The target is a bacterial ribosome silencing factor: MTDLSLQPYIDSIVSLLDEKKVEDIRTYFVAETSWMTDYVIVSTIKNSVHAKSVLVQLEQFFHKMDKSDVVYSHPRVTGDPNSGWIILDANSVVVHCLDDDSRNFYNIDALFEKQGNVHYF

The starting binder is a nanobody of 121 residues: QVQLVESGGGLVQAGGSLRLSCAASGFTFSGYAMHWYRQAPGKEREWVAAINSEESITHYADSVKGRFTISRDNAKNTVYLQMNSLKPEDTAVYYCNVVVISIYGRIYFYWGQGTQVTVSA

Computed backbone of the complex, before any changes:
Amino acid sequence: MTDLSLQPYIDSIVSLLDEKKVEDIRTYFVAETSWMTDYVIVSTIKNSVHAKSVLVQLEQFFHKMDKSDVVYSHPRVTGDPNSGWIILDANSVVVHCLDDDSRNFYNIDALFEKQGNVHYF
Amino acid sequence: QVQLVESGGGLVQAGGSLRLSCAASGFTFSGYAMHWYRQAPGKEREWVAAINSEESITHYADSVKGRFTISRDNAKNTVYLQMNSLKPEDTAVYYCNVVVISIYGRIYFYWGQGTQVTVSA
């Protein structure tokens, strides 16, 4: 699978997040070492109500894509909208939504910026 | 492969002090936030303290603020919990915890086996 074959798919996800007023959306390419995942998207949600709304929209998007010829598996959700960190794992792309405090505390962007192709475990 | 090993627990009189240690291996310790939790008999596990990778941000549960101090030594791959002015209500098994983020953007929770702290009146 080439980067060009996924670009419209990634662009659609970013557009959905932007439409829902998710902020500071960053996309990291990780496919060099990946068998299944090509991209990680990290983004900022405002609060638990916002997180719940975004979660519903992302799940709907990924379920539709899972039923198409561009099937990247049924999305799995980790985390909790009330915790300030949710992760949607759709195989080829993994989406992180964190509130501002959690994003700063975990410094998740630095892990991917420095070590996008390096194992952390 | 990820291992967390707590130590330093024991029996202590109220008003006393203990220092817990958590030795970590199997991941790049300096890149990850570390947490302490505790679980008293018959109760749910509760969060106690957290420290980010750079040691610039610490957080504490209200019940321990001013009495407990979390710290870390990235050269020794160890996180500490200094517990002062101990009360019988601090009696619990104490666990350290890390959230590891893989290169694929998936998260994994790892826990130690715990160390018993018993505070007598």

The site has three parts: a helical patch around target F105 and Y106, a strand surface carrying target W85, I87, D89 and H96, and a loop around target S34 and T37. Binder A33 in CDR1 and A50, N52, I57 and H59 in CDR2 gather around target F105, while CDR3 reaches across the strands to the loop. Numbering is sequential along each chain and follows no antibody scheme.

All structures and outcomes here are computed predictions, and none comes from an assay. Each step edits the binder and is compared with the parent sequence, meaning the best design so far.

Step 1, I57S+I103Y, is predicted to make the binder far less potent than the parent sequence. Binder I57 lies against target F105 and binder I103 against target T33, but the variant has no reliable placement. Serine removes nonpolar surface and tyrosine adds bulk; either could be responsible, and neither is kept.

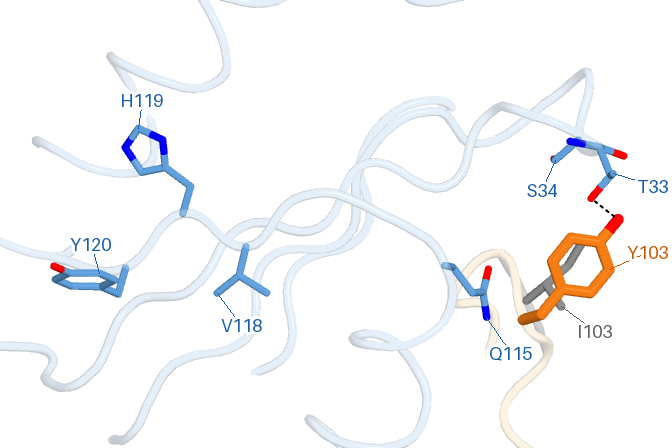
I103Y, with the old side chain in gray, the new one in orange, and target residues including T33, S34 and Q115 in blue. Only one of the repeated predictions is pictured each time, with dashes for its possible hydrogen bonds; the text follows the consensus of the predictions, so the two can differ.

In step 2, the predicted effect of I107R on binding is positive. This CDR3 isoleucine contacts target T78, W85 and I87, and arginine retains the latter two. Binder R106 also stops packing against target D89, though their salt bridge survives. Arginine's long stem and flat charged tip can suit a tryptophan neighbor, but the contacts alone do not explain the gain. I107R enters the parent sequence.

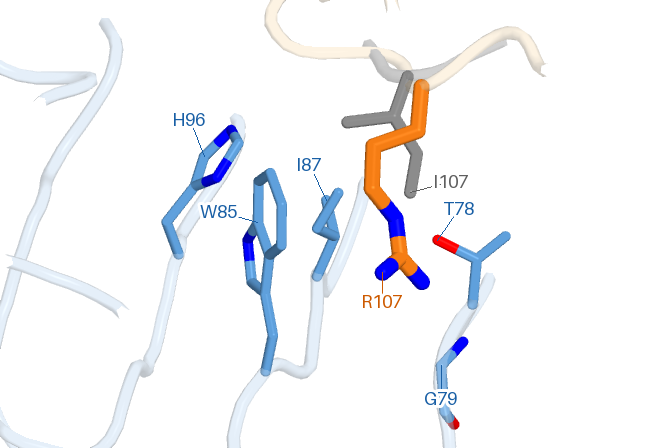
I107R beside target T78, W85, I87 and H96.

Step 3 gives the G31T+A50V+R106N+R107W variant, which is expected to bind far less tightly. The edits remove the charge that binder R106 offers target D89, replace the arginine lying on target W85 and I87, and enlarge residues near target F105 and L111. No dependable complex emerges to separate these effects, and the set is dropped.

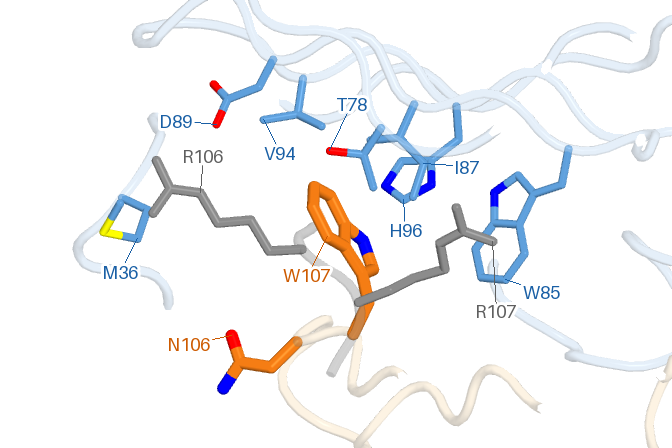
R107W+R106N with target W85, I87, D89 and V94.

Step 4, A50P, greatly impairs predicted binding. Binder A50 presents its methyl group to target F105, and with proline the binding mode becomes uncertain. Proline restricts the backbone and lacks an amide hydrogen, so it may distort the strand supporting this contact. Alanine stays.

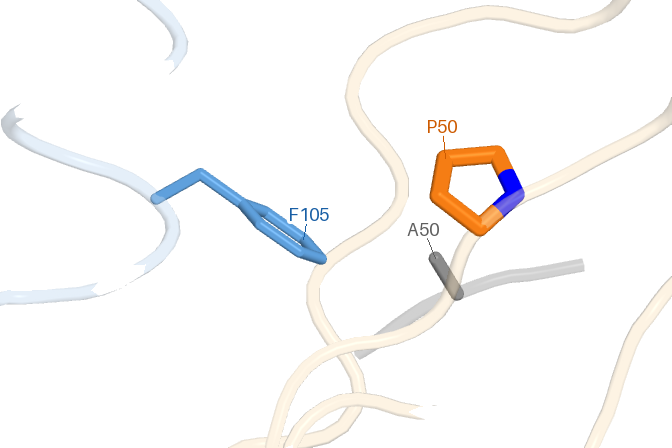
A50P next to target F105.

Introduced in step 5, N52D+Y104W produces a large loss in computed binding. In the parent sequence, binder N52 touches target F105 and binder Y104 touches target S34; the variant cannot be placed with confidence. A negative charge beside a phenyl ring or a larger ring against the loop could each be unfavorable. Both edits are discarded.

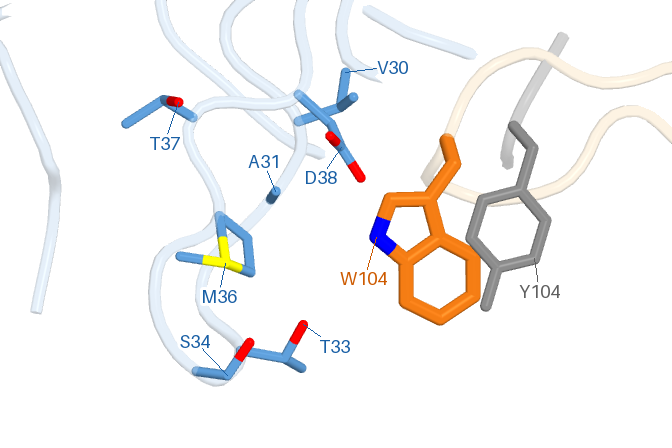
Y104W near target T33, S34, M36 and T37.

Step 6, S102Q, leaves a binder predicted to be looser than the parent sequence. At this CDR3 position, serine and glutamine both only graze target F112, and binder Y104 even gains a contact with target T37. The contacts do not account for the loss, and the edit is not kept.

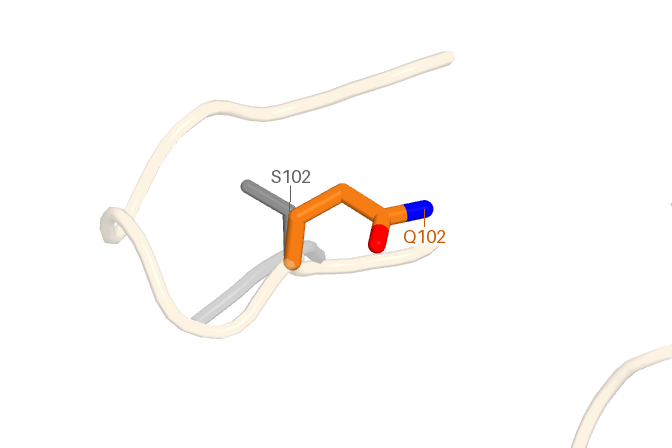
S102Q, with no target residue close enough to be drawn.

In step 7, I57V is expected to render the binder less potent. Binder I57 rests on target F105, whereas the valine variant has no well-defined pose. Valine is also branched and nonpolar but has one carbon fewer, which suggests that reach matters at this contact. Isoleucine remains.

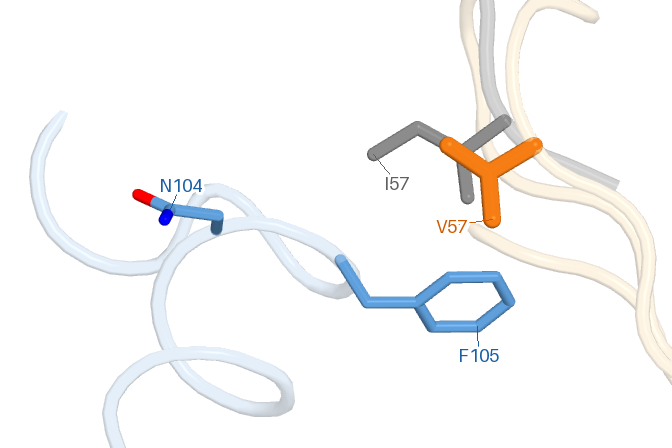
I57V beside target N104 and F105.

For step 8, the computed effect of A33V+E54N+I103L+R106G is strongly negative. Beforehand, binder A33 fits against target F105 and Y106, E54 hydrogen bonds to target N107, I103 makes only glancing contacts, and R106 pairs with target D89. Afterward, no arrangement is convincing. Crowding at binder position 33 is one possible cause among several, and the parent sequence stands.

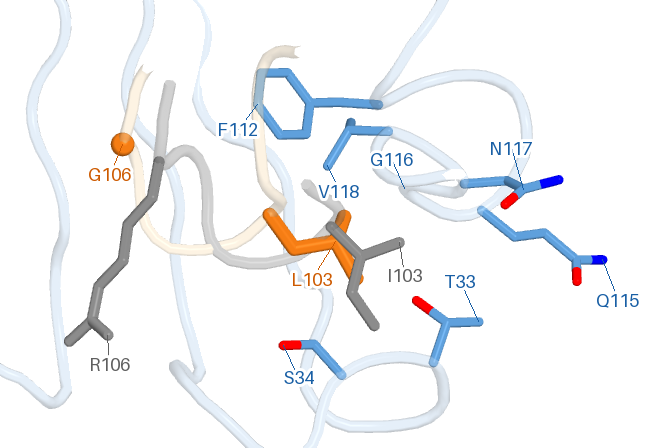
I103L+R106G with target T33, S34, F112 and Q115.

The V99I variant of step 9 is predicted to bind more tightly. In the current parent sequence, V99 at the base of CDR3 has no stable contact with the target, while isoleucine reaches target W85 and Y106. The extra carbon plausibly fills space between these aromatic side chains, linking the strand surface to the helical patch. V99I is carried forward.

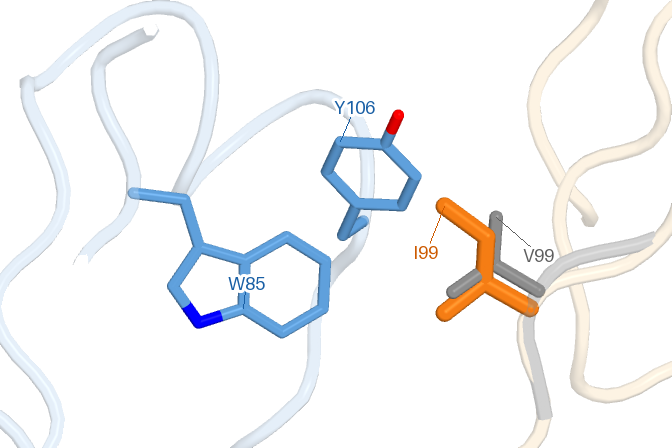
V99I with target W85 and Y106.

Made in step 10, I51W+R107S brings a large predicted loss. Binder I51 in CDR2 only brushes target F105, and binder R107 lies across target W85 and I87; the variant finds no reliable pose. Serine is probably too short to cover that surface, and tryptophan may disturb the nanobody's own packing. Neither is retained.

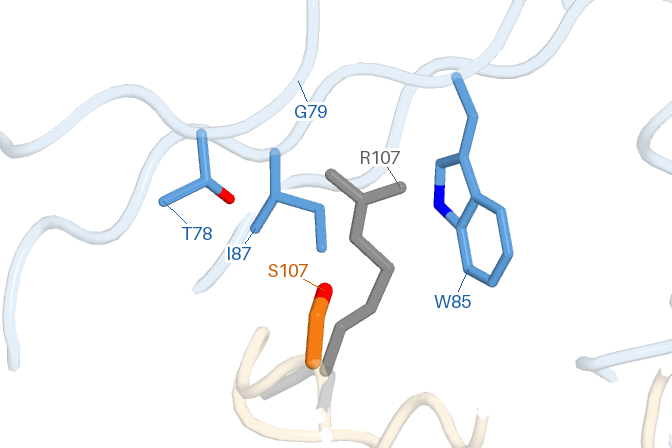
R107S, overlaid on the parent sequence's pose, with target T78, G79, W85 and I87.

Step 11, S102N+R106L, yields a binder expected to be tighter. Binder position 106 exchanges a hydrogen bond to target T37 and a salt bridge to target D89 for packing against target D89 and V94. Binder N102 makes no steady contact, and binder Y104 gains a backbone hydrogen bond with target T37. The salt bridge thus appears dispensable, perhaps because nonpolar packing costs less in displaced water. Neither edit can be credited alone, and both join the parent sequence.

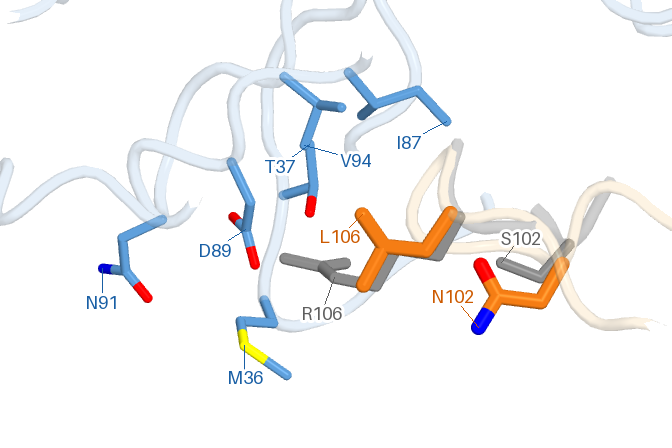
R106L+S102N with target T37, I87, D89 and V94.

In step 12, I51Y+E54S+I101F+G105T is predicted to leave the binder much less potent. Binder I101 nestles among target W85, L111 and F112, the backbone of binder G105 bonds to target H96, and binder E54 bonds to target N107. The variant's placement is unresolved. Phenylalanine may overfill its space, or threonine may resist a turn that glycine allows, but the other edits could also contribute. All are dropped.

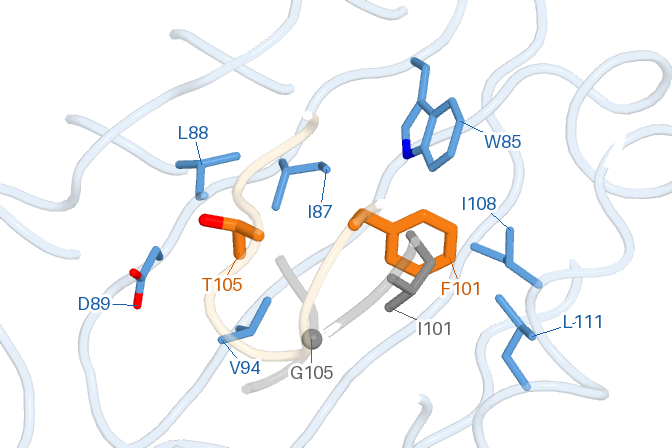
I101F+G105T among target W85, I87, V94, I108 and L111.

The modelled effect of I103L in step 13 is neutral. Both isomers merely skim target T33 and S34, so moving the branch point plausibly changes little. Binder Y104 loses a hydrogen bond to target W35 at no evident cost. The parent sequence is unchanged.

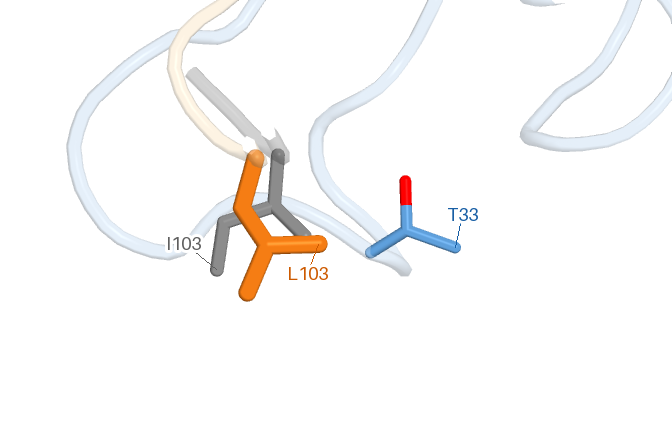
I103L near target T33.

Step 14 makes the I57K+I103S+L106Y+R107K variant, computed to bind far less tightly. It puts a charge where binder I57 meets target F105, shrinks binder I103, adds a ring beside target D89 and V94, and changes the basic group over target W85 and I87. Without a trustworthy pose or separate edits, the cause stays open, as does whether lysine could stand in for arginine. None is kept.

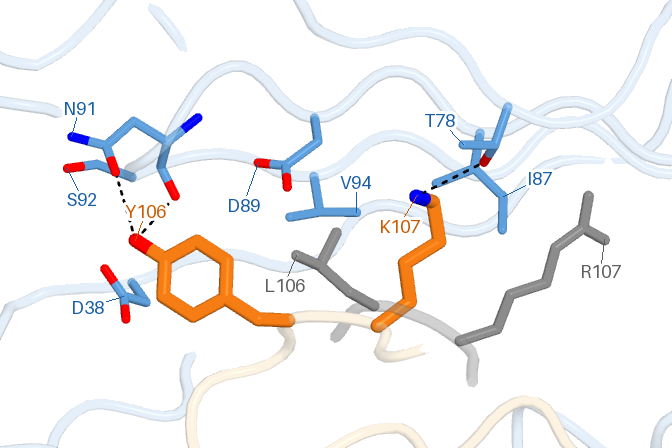
R107K+L106Y with target T78, I87, D89 and V94.

Step 15, G31D+E55Y+I103L+Y108E, improves predicted binding. In CDR1, G31 hardly reaches target L111, whereas aspartate packs against it and forms a salt bridge with target K114. Binder L103 now rests on target M36, and their backbones share a hydrogen bond. Binder positions 55 and 108 have no steady target contact before or after.

The rest of CDR3 adjusts as well: I101 gains contacts with target W35 and I108, R107 bonds to the backbone of target T78, and Y104 lets go of target S34 and W35. Since I103L alone is neutral, the gain presumably needs at least one companion edit. The new charge pair is an attractive explanation, but no variant isolates it. All four edits are carried forward.

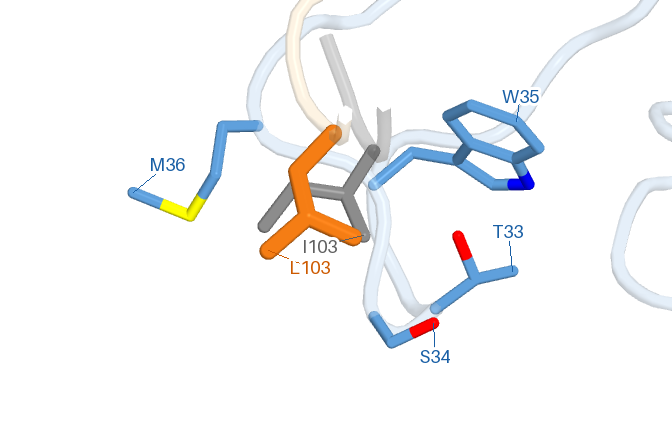
I103L alongside target T33, S34, W35 and M36.

Introduced in step 16, L103K produces no net change in predicted binding. Lysine preserves both the packing and the backbone hydrogen bond with target M36. That bond uses no side-chain atoms, and lysine's hydrocarbon stem can probably supply the packing. The parent sequence keeps leucine.

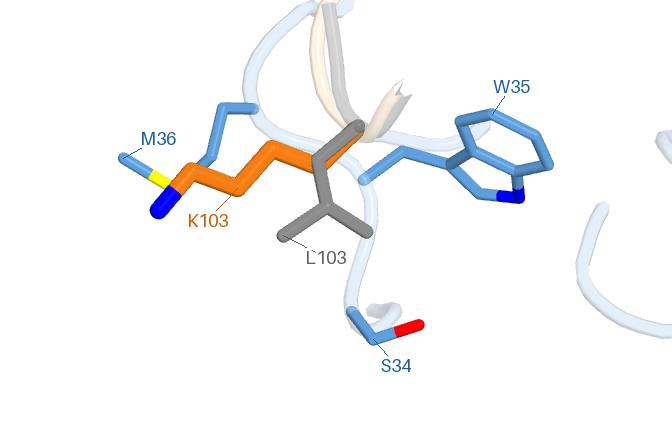
L103K beside target S34, W35 and M36.

Step 17, A33I, gives a binder expected to be far looser. Binder A33 tucks against target F105 and Y106, and with isoleucine no credible complex is found. The likely reason is lack of room, which also fits the loss in step 8, where valine occupies this position. Alanine is retained.

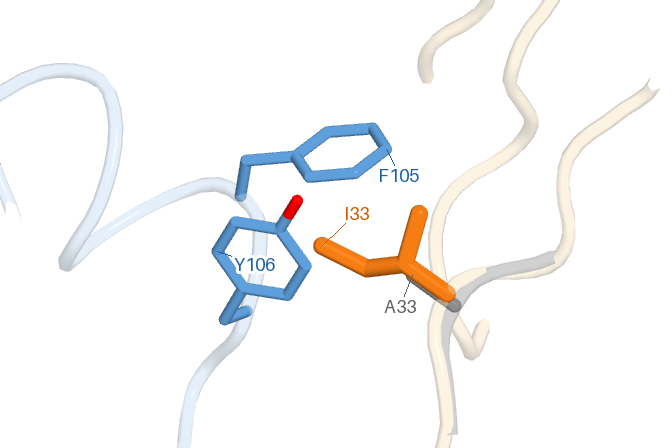
A33I, overlaid on the parent sequence's pose, with target F105 and Y106.

In step 18, I51T is predicted to leave the binder about equally potent. Either side chain makes only marginal contact with target F105. The hydrogen bond from binder E54 to target N107 disappears, suggesting that it contributes little here. The edit is not adopted.

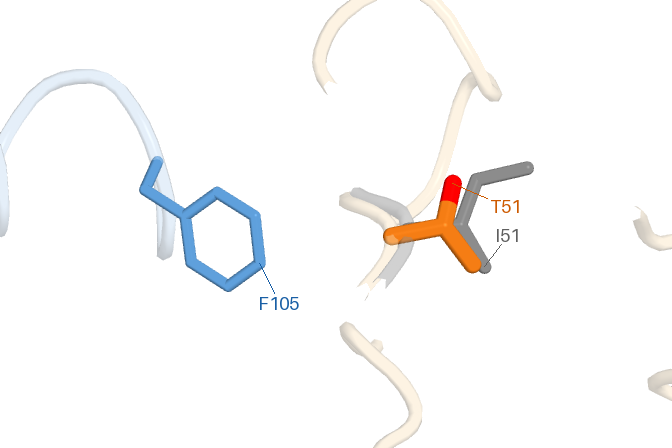
I51T near target F105.

The best design overall is the one from step 15: QVQLVESGGGLVQAGGSLRLSCAASGFTFSDYAMHWYRQAPGKEREWVAAINSEYSITHYADSVKGRFTISRDNAKNTVYLQMNSLKPEDTAVYYCNVIVINLYGLREFYWGQGTQVTVSA

It carries G31D+E55Y+V99I+S102N+I103L+R106L+I107R+Y108E. Its interface is modelled with confidence, and it is predicted to bind far better than the starting nanobody.

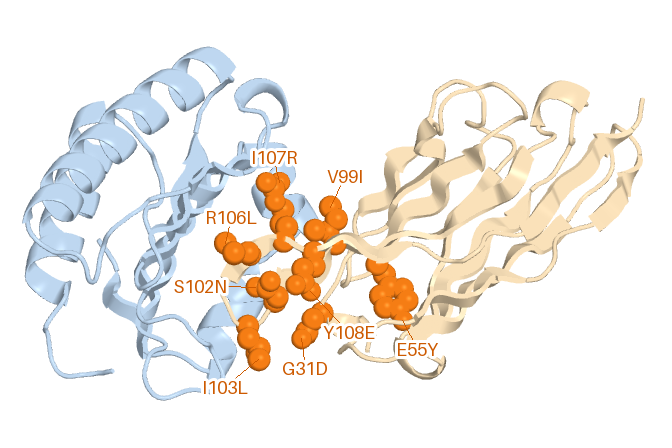
The final complex, with the target in pale blue, the binder in pale orange, and side chains that differ from the start as orange spheres.

For this target, the predictions favor a close fit around its F105 and Y106. That means small alanines at binder positions 33 and 50 and a full-length isoleucine at 57, with binder H35, N52 and H59 completing the contact. Around target W85 and I87, they favor isoleucine at binder position 99 and arginine at 107, each supported by a single edit, while binder I101 spans the gap to the target's nonpolar helical residues.

Support is less direct for aspartate at binder position 31 facing target K114, leucine at 106 beside target D89, and glycine at 105 offering its backbone to target H96, because these positions change only in combinations. Binder position 103 meets target M36 partly through its backbone and accepts leucine or lysine.

The predictions argue against bulk at binder position 33, proline at 50, a shorter side chain at 57 and glutamine at 102. Every variant that alters binder A33, A50, N52 or I57 fares worse, so the favored approach is to preserve the pocket around target F105 and refine the CDR3 contacts beside it.